Scientist: The binder covers a sheet of strands and neighbouring loops on its target, the sporulation and cell division protein SsgA.

The target reads: MSVVEQYARAHIVSDAVIPEDAAVPVMLRYDPDADPRSVRVALPGPHEWTVARSLLEQGLRAPTAGGDVRVWPCGRVQAVVEFHSAQGVSVVQFESKALLRFLRRTYMATAPVSH

The starting 70-residue minibinder reads: GLSLEEDRALFRSMLAALRAMIEAGNATDEEFEAELRKRMEGVTEIEAQYMALLFLHMFKLTKERRRRQQ

Backbone model:
Amino acid sequence: MSVVEQYARAHIVSDAVIPEDAAVPVMLRYDPDADPRSVRVALPGPHEWTVARSLLEQGLRAPTAGGDVRVWPCGRVQAVVEFHSAQGVSVVQFESKALLRFLRRTYMATAPVSH
Amino acid sequence: GLSLEEDRALFRSMLAALRAMIEAGNATDEEFEAELRKRMEGVTEIEAQYMALLFLHMFKLTKERRRRQQ
């Protein structure tokens, strides 16, 4: 199975370090050999979160929380993700299409090829 | 329904209201919710309703954070 990586352009709504309204690249990574149920999400700096793929999918349809992450659909074209850590809460706005494209790619990477 | 431009403009409008009412420092949850409802007039999409729920949540979170810093 293949690793899926995608940078998504995102905008900071609130963060302890990164200024409001900053546009930042967020790394989205799916490694089905390591963990087929989760994606890795990395903001600039050392902070990275493990997010259940199902949480991201559900959160694009309706507000959904799990572990250190909450996902909110915001209109038809945007989604907001809350990332919780010991340093506080980062609130980050994404284009929904970018997240949907990533998810679609992760499913293509796990499609069974069997007899 | 909302065009893509209108959807983005709604998000920015709610964010501006959040920041202005937090800066003013004396708005109640009910007053902020009323501001969100004004922006939702004529908007029926469920996804826009979720946007309003997010901004109400952020208003409460931000007020609590500011209260602890005092």

Colleague: It meets that surface mainly through helices 1 and 3. Every structure and binding outcome here comes from prediction, not measurement.

Scientist: The binder's Leu2 hydrogen-bonds through its backbone to target Arg76. In helix 1, Arg8 pairs with target Glu95, and Phe11 rests against Cys74, Gln78, Val80 and Gln93. Would L2D, R8H and F11N tighten or loosen the grip?

Colleague: Loosen it greatly, by prediction. The variant cannot be placed reliably, so its contacts are unknown. Losing both a packed ring and a salt bridge is a plausible cause.

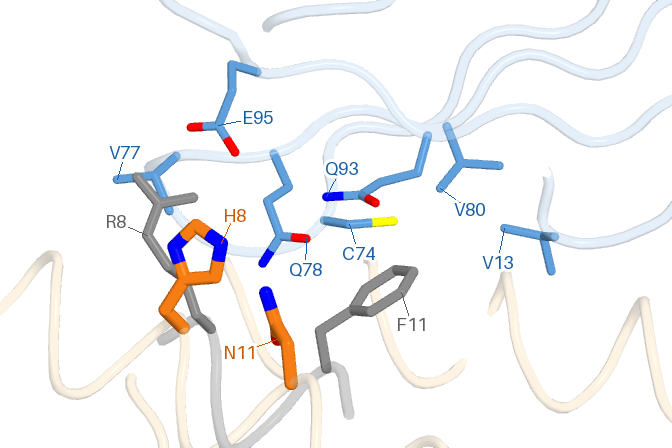
F11N and R8H, overlaid on the earlier pose near target Cys74, Val80 and Glu95, with old side chains gray, new ones orange and target residues blue. In every panel, a dashed line is a polar contact in that particular model; the text goes by what most predictions agree on, which may be fewer bonds.

Scientist: Leu18, in helix 1, has no lasting target contact. Is L18W deleterious to binding?

Colleague: No, it is predicted to be advantageous, and becomes the current lead. Trp18 reaches target loop residues Ser14 and Asp15, probably because its larger ring spans a gap that leucine cannot.

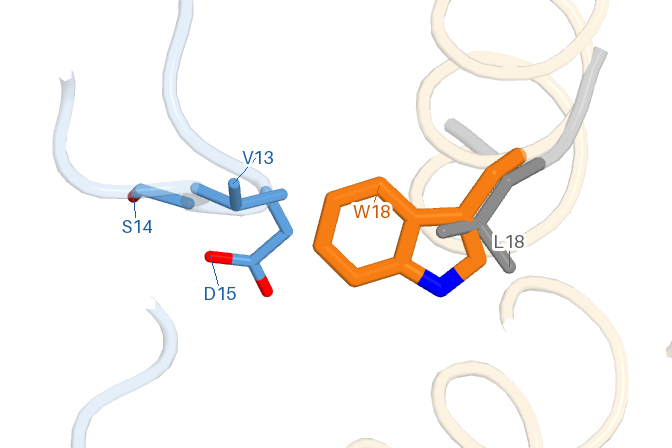
L18W beside target Val13, Ser14 and Asp15.

Scientist: The binder's Leu2, Met51 and Thr62 touch target Arg76, Cys74 and Asp15, respectively. Are L2E, M51F and T62R harmful or helpful?

Colleague: Very harmful, the predictions suggest. On helix 3, Phe51 adds target Gly75 and Arg62 pairs with Asp15, but Glu2 disengages and binder Arg8 loses its bridge to Glu95. Those losses may outweigh the gains.

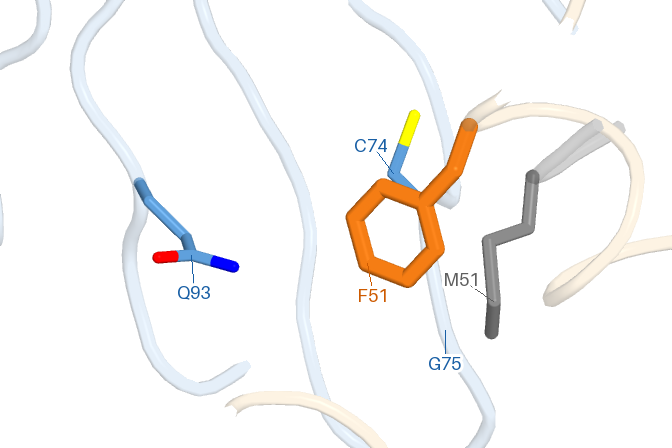
M51F beside target Cys74, Gly75 and Gln93.

Scientist: In helix 3, Tyr50 lies against target Ala62, Pro63 and Pro73, while His57 touches Trp72 and hydrogen-bonds to Glu82. What do Y50N and H57R do to the interaction?

Colleague: They loosen the modelled interaction sharply. Asn50 only grazes target Trp72, and Arg57 pairs with Glu82 but approaches the positive Arg70. Uncovering the nonpolar proline patch may be costly, though the substitutions aren't separated here.

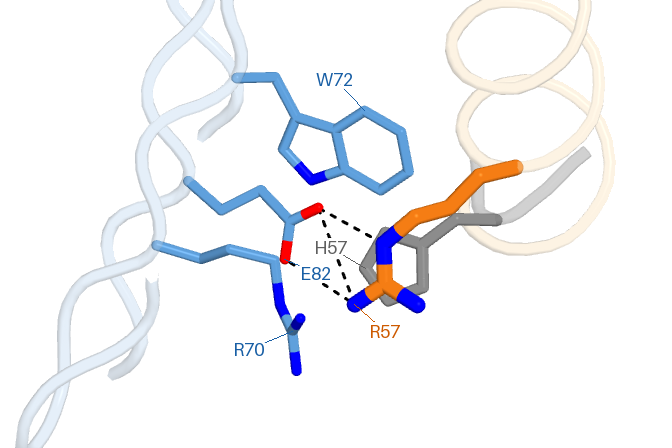
H57R beside target Arg70, Trp72 and Glu82.

Scientist: In helix 1, Leu4 touches target Val77, and Ile22 touches Asp15. Do L4D and I22D compromise binding relative to the current lead?

Colleague: No, they are a predicted improvement, and both carry forward. Asp4 keeps Val77 and adds a salt bridge to target Arg76, while Asp22 makes no stable contact. The charge pair probably helps, although binder Trp18 and Arg19 also change contacts.

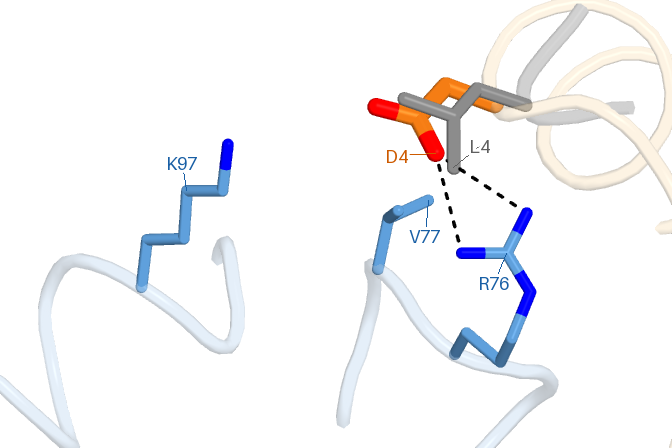
L4D beside target Arg76, Val77 and Lys97.

Scientist: With Asp4 now meeting target Arg76 and Val77, would D4E tighten or loosen the grip?

Colleague: Likely neither, as modelled, so Asp4 stays. The longer Glu4 retains Val77 and pairs with target Lys97 instead, apparently an even trade of salt bridges.

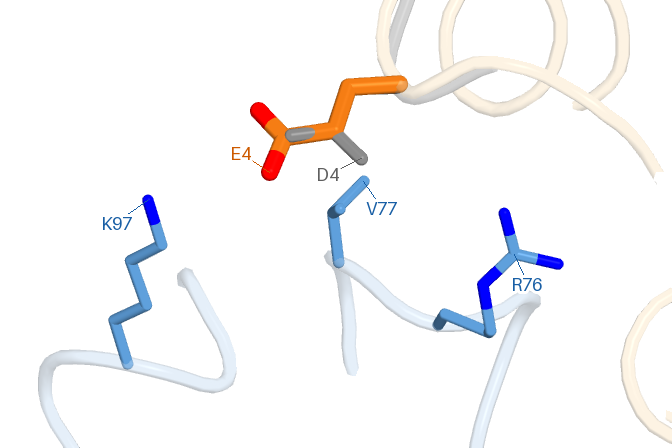
D4E beside target Arg76, Val77 and Lys97.

Scientist: The binder's Trp18 now just brushes target Val13 and Ser14. Its Arg19 bonds to Val13's backbone and pairs with Glu20 and Asp21. Are W18Q and R19N deleterious?

Colleague: Yes, severely so in the prediction. No dependable pose emerges. Neutral, shorter asparagine cannot replace arginine's salt bridges, but losing the tryptophan may matter too.

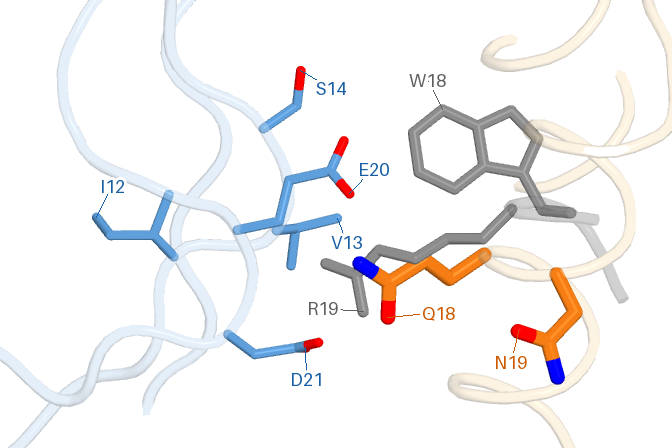
R19N and W18Q, overlaid on the earlier pose near target Val13, Ser14, Glu20 and Asp21.

Scientist: The binder's Phe11 covers target Cys74, Gln78, Val80 and Gln93, and its Leu54 meets Trp72, Cys74 and Val80. Are F11V and L54I harmful or helpful?

Colleague: Apparently very harmful to computed binding. Val11 keeps only Cys74, while Ile54 loses it. These side chains, branched near the backbone, probably cannot fill the same space over the sheet.

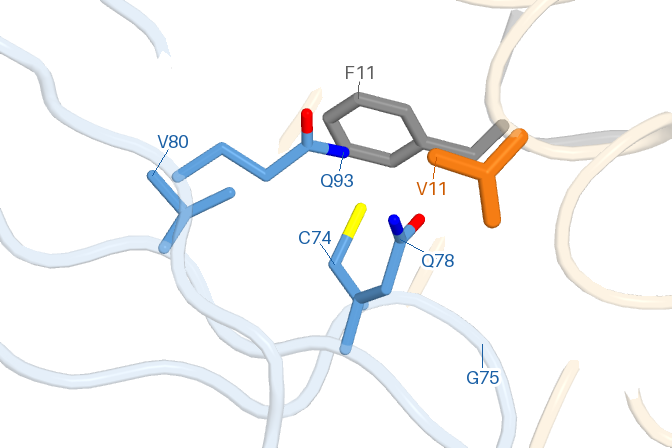
F11V beside target Cys74, Gln78, Val80 and Gln93.

Scientist: The binder's Leu2 backbone and Asp4 side chain both engage target Arg76. Say what L2Q and D4L do to the interaction.

Colleague: They are expected to loosen it. Gln2 preserves the backbone bond and Leu4 still touches target Val77, making the missing salt bridge the likeliest cause.

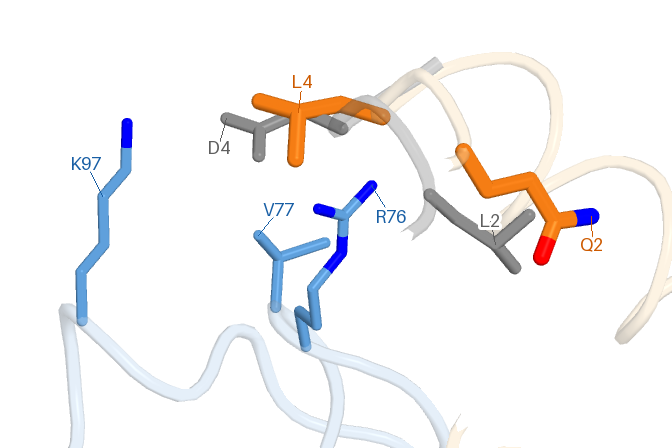
D4L and L2Q beside target Arg76, Val77 and Lys97.

Scientist: The binder's Asp22 lacks a steady partner, and its Leu54 sits on target Trp72, Cys74 and Val80. Do D22I and L54F compromise binding?

Colleague: No, predicted binding improves, making this the current lead. Ile22 regains target Asp15, and Phe54 adds Val91 to leucine's contacts. Fuller coverage of the sheet could help, as could removing an acid near Asp15.

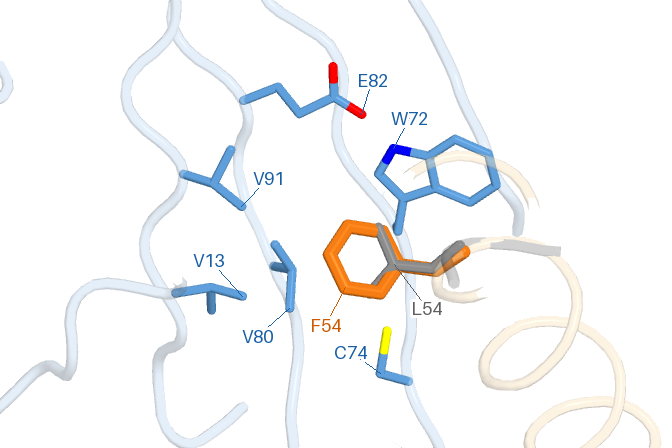
L54F beside target Trp72, Cys74, Val80 and Val91.

Scientist: The binder's Ala17 and Leu61 make no consistent contact, while its Met58 touches target Val91. Would A17L, M58L and L61M tighten or loosen the grip?

Colleague: Tighten it, according to the prediction, and all three are kept. Leu17 remains unengaged, Leu58 skims target Val13 and Val91, and Met61 reaches Val89. Flexible methionine may extend the nonpolar interface, but its contribution isn't isolated.

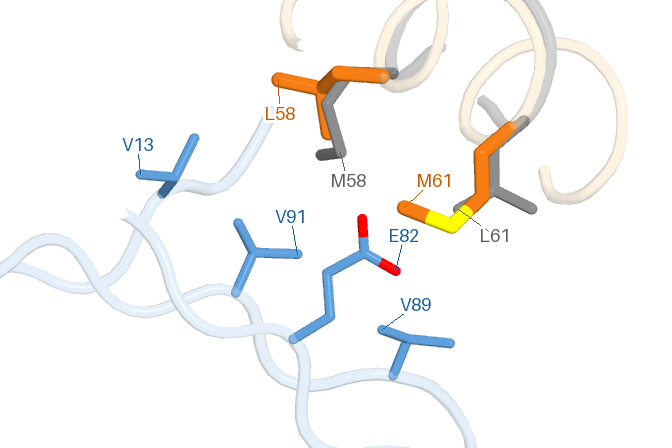
L61M and M58L beside target Val13, Val89 and Val91.

Scientist: The binder's Ile22 contacts target Asp15, and its Met51 contacts Cys74. Are I22N and M51N harmful or helpful?

Colleague: Harmful, going by the modelling. Asn22 lets go of Asp15. Asn51 still touches Cys74, but a polar amide probably suits that nonpolar spot less well.

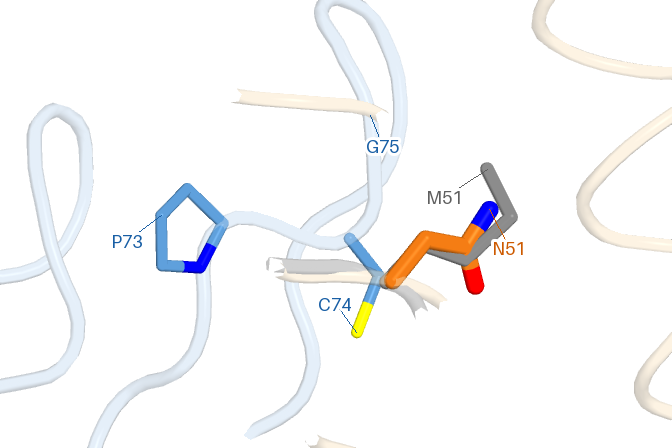
M51N beside target Pro73, Cys74 and Gly75.

Scientist: The binder's Asp7 bonds to target Arg76's backbone, Phe54 spans Trp72, Cys74, Val80 and Val91, and Leu58 skims Val13 and Val91. What do D7E, F54G and L58F do?

Colleague: They greatly loosen the predicted interaction. Glu7 gains a salt bridge to Arg76 and Phe58 spreads onto the sheet, but Gly54 hardly reaches Trp72. Glycine probably leaves a cavity and may destabilize helix 3.

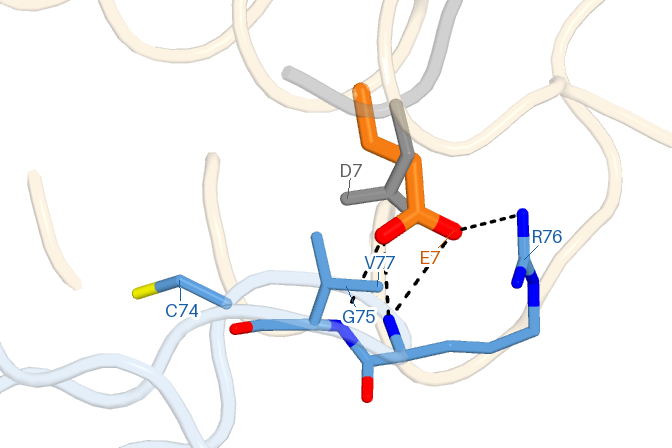
D7E beside target Gly75, Arg76 and Val77.

Scientist: The binder's Tyr50 covers target Ala62, Pro63 and Pro73, and its His57 meets Trp72 and Glu82. Do Y50F and H57R compromise binding?

Colleague: No, predicted binding roughly matches the current lead, which stays. Phe50 keeps all three partners, and Arg57 again pairs with Glu82 near target Arg70. That suggests the earlier Y50N and H57R variant suffers mainly from losing the ring.

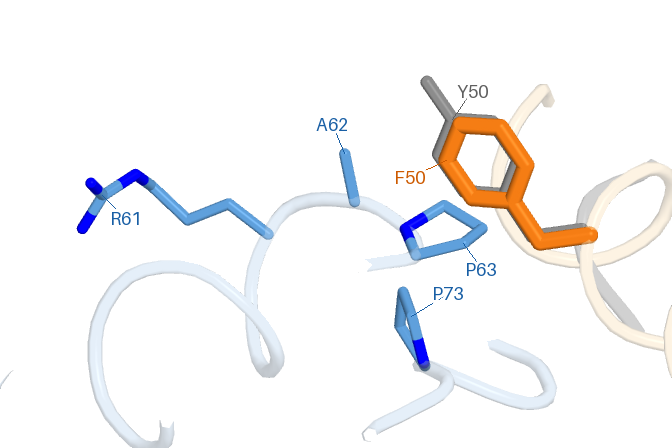
Y50F beside target Ala62, Pro63 and Pro73.

Scientist: Glu47, in helix 3, touches target Gly75 and Arg76, bonding backbone to backbone with Gly75. Is E47P deleterious?

Colleague: No, it is computed to be neutral, and isn't adopted. Pro47 keeps those contacts, which seemingly don't require glutamate's charge.

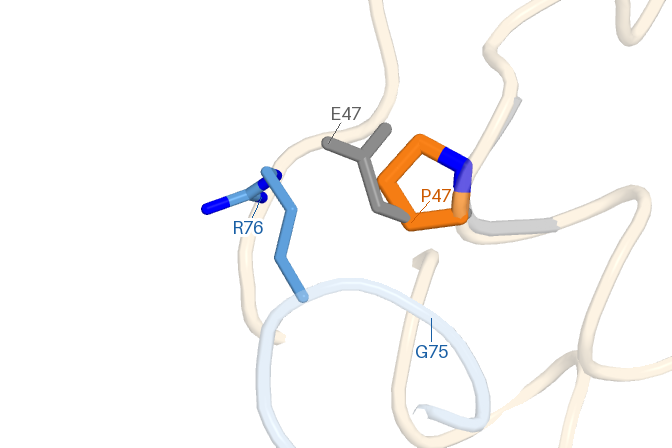
E47P beside target Gly75 and Arg76.

Scientist: The binder's Tyr50 covers the proline patch, Phe54 the sheet, and His57 target Trp72 and Glu82. Would Y50W, F54I and H57L tighten or loosen the grip?

Colleague: Loosen it greatly, as modelled. Trp50 holds the patch, but Ile54 misses target Val91, Leu57 cannot hydrogen-bond to Glu82, and contacts with Asp15 fall away. These losses may add up.

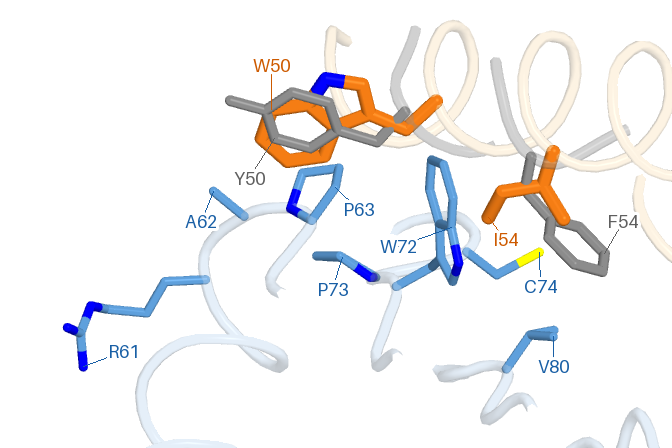
Y50W and F54I beside target Pro63, Trp72, Pro73 and Val80.

Scientist: Which variant is best overall?

Colleague: The one carrying L4D, A17L, L18W, L54F, M58L and L61M, predicted to bind far better than the start.

Its sequence is: GLSDEEDRALFRSMLALWRAMIEAGNATDEEFEAELRKRMEGVTEIEAQYMALFFLHLFKMTKERRRRQQ

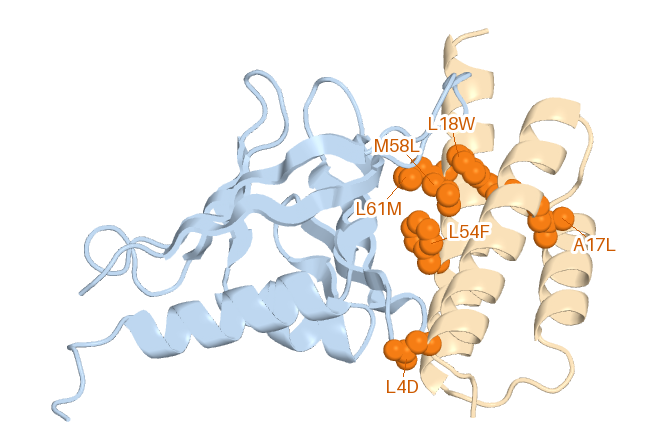
The final complex, with the target pale blue, the binder pale orange and side chains differing from the start as orange spheres.

Scientist: So what does this target want from a binder?

Colleague: The predictions favor a nonpolar centre: phenylalanines at binder positions 11 and 54 over target Cys74 and Val80, methionine at 51, and tyrosine or phenylalanine at 50 against the prolines. Around it, they favor an acid at 4 for target Arg76 or Lys97, tryptophan at 18, and a hydrogen-bond donor at 57 for Glu82.

They also lean toward keeping the binder's Arg8, Arg19, Ile22 and Met61. Most of these preferences rest on grouped substitutions, but the pattern argues against shrinking the central rings, putting polar side chains on nonpolar patches, or removing salt bridges at the rim.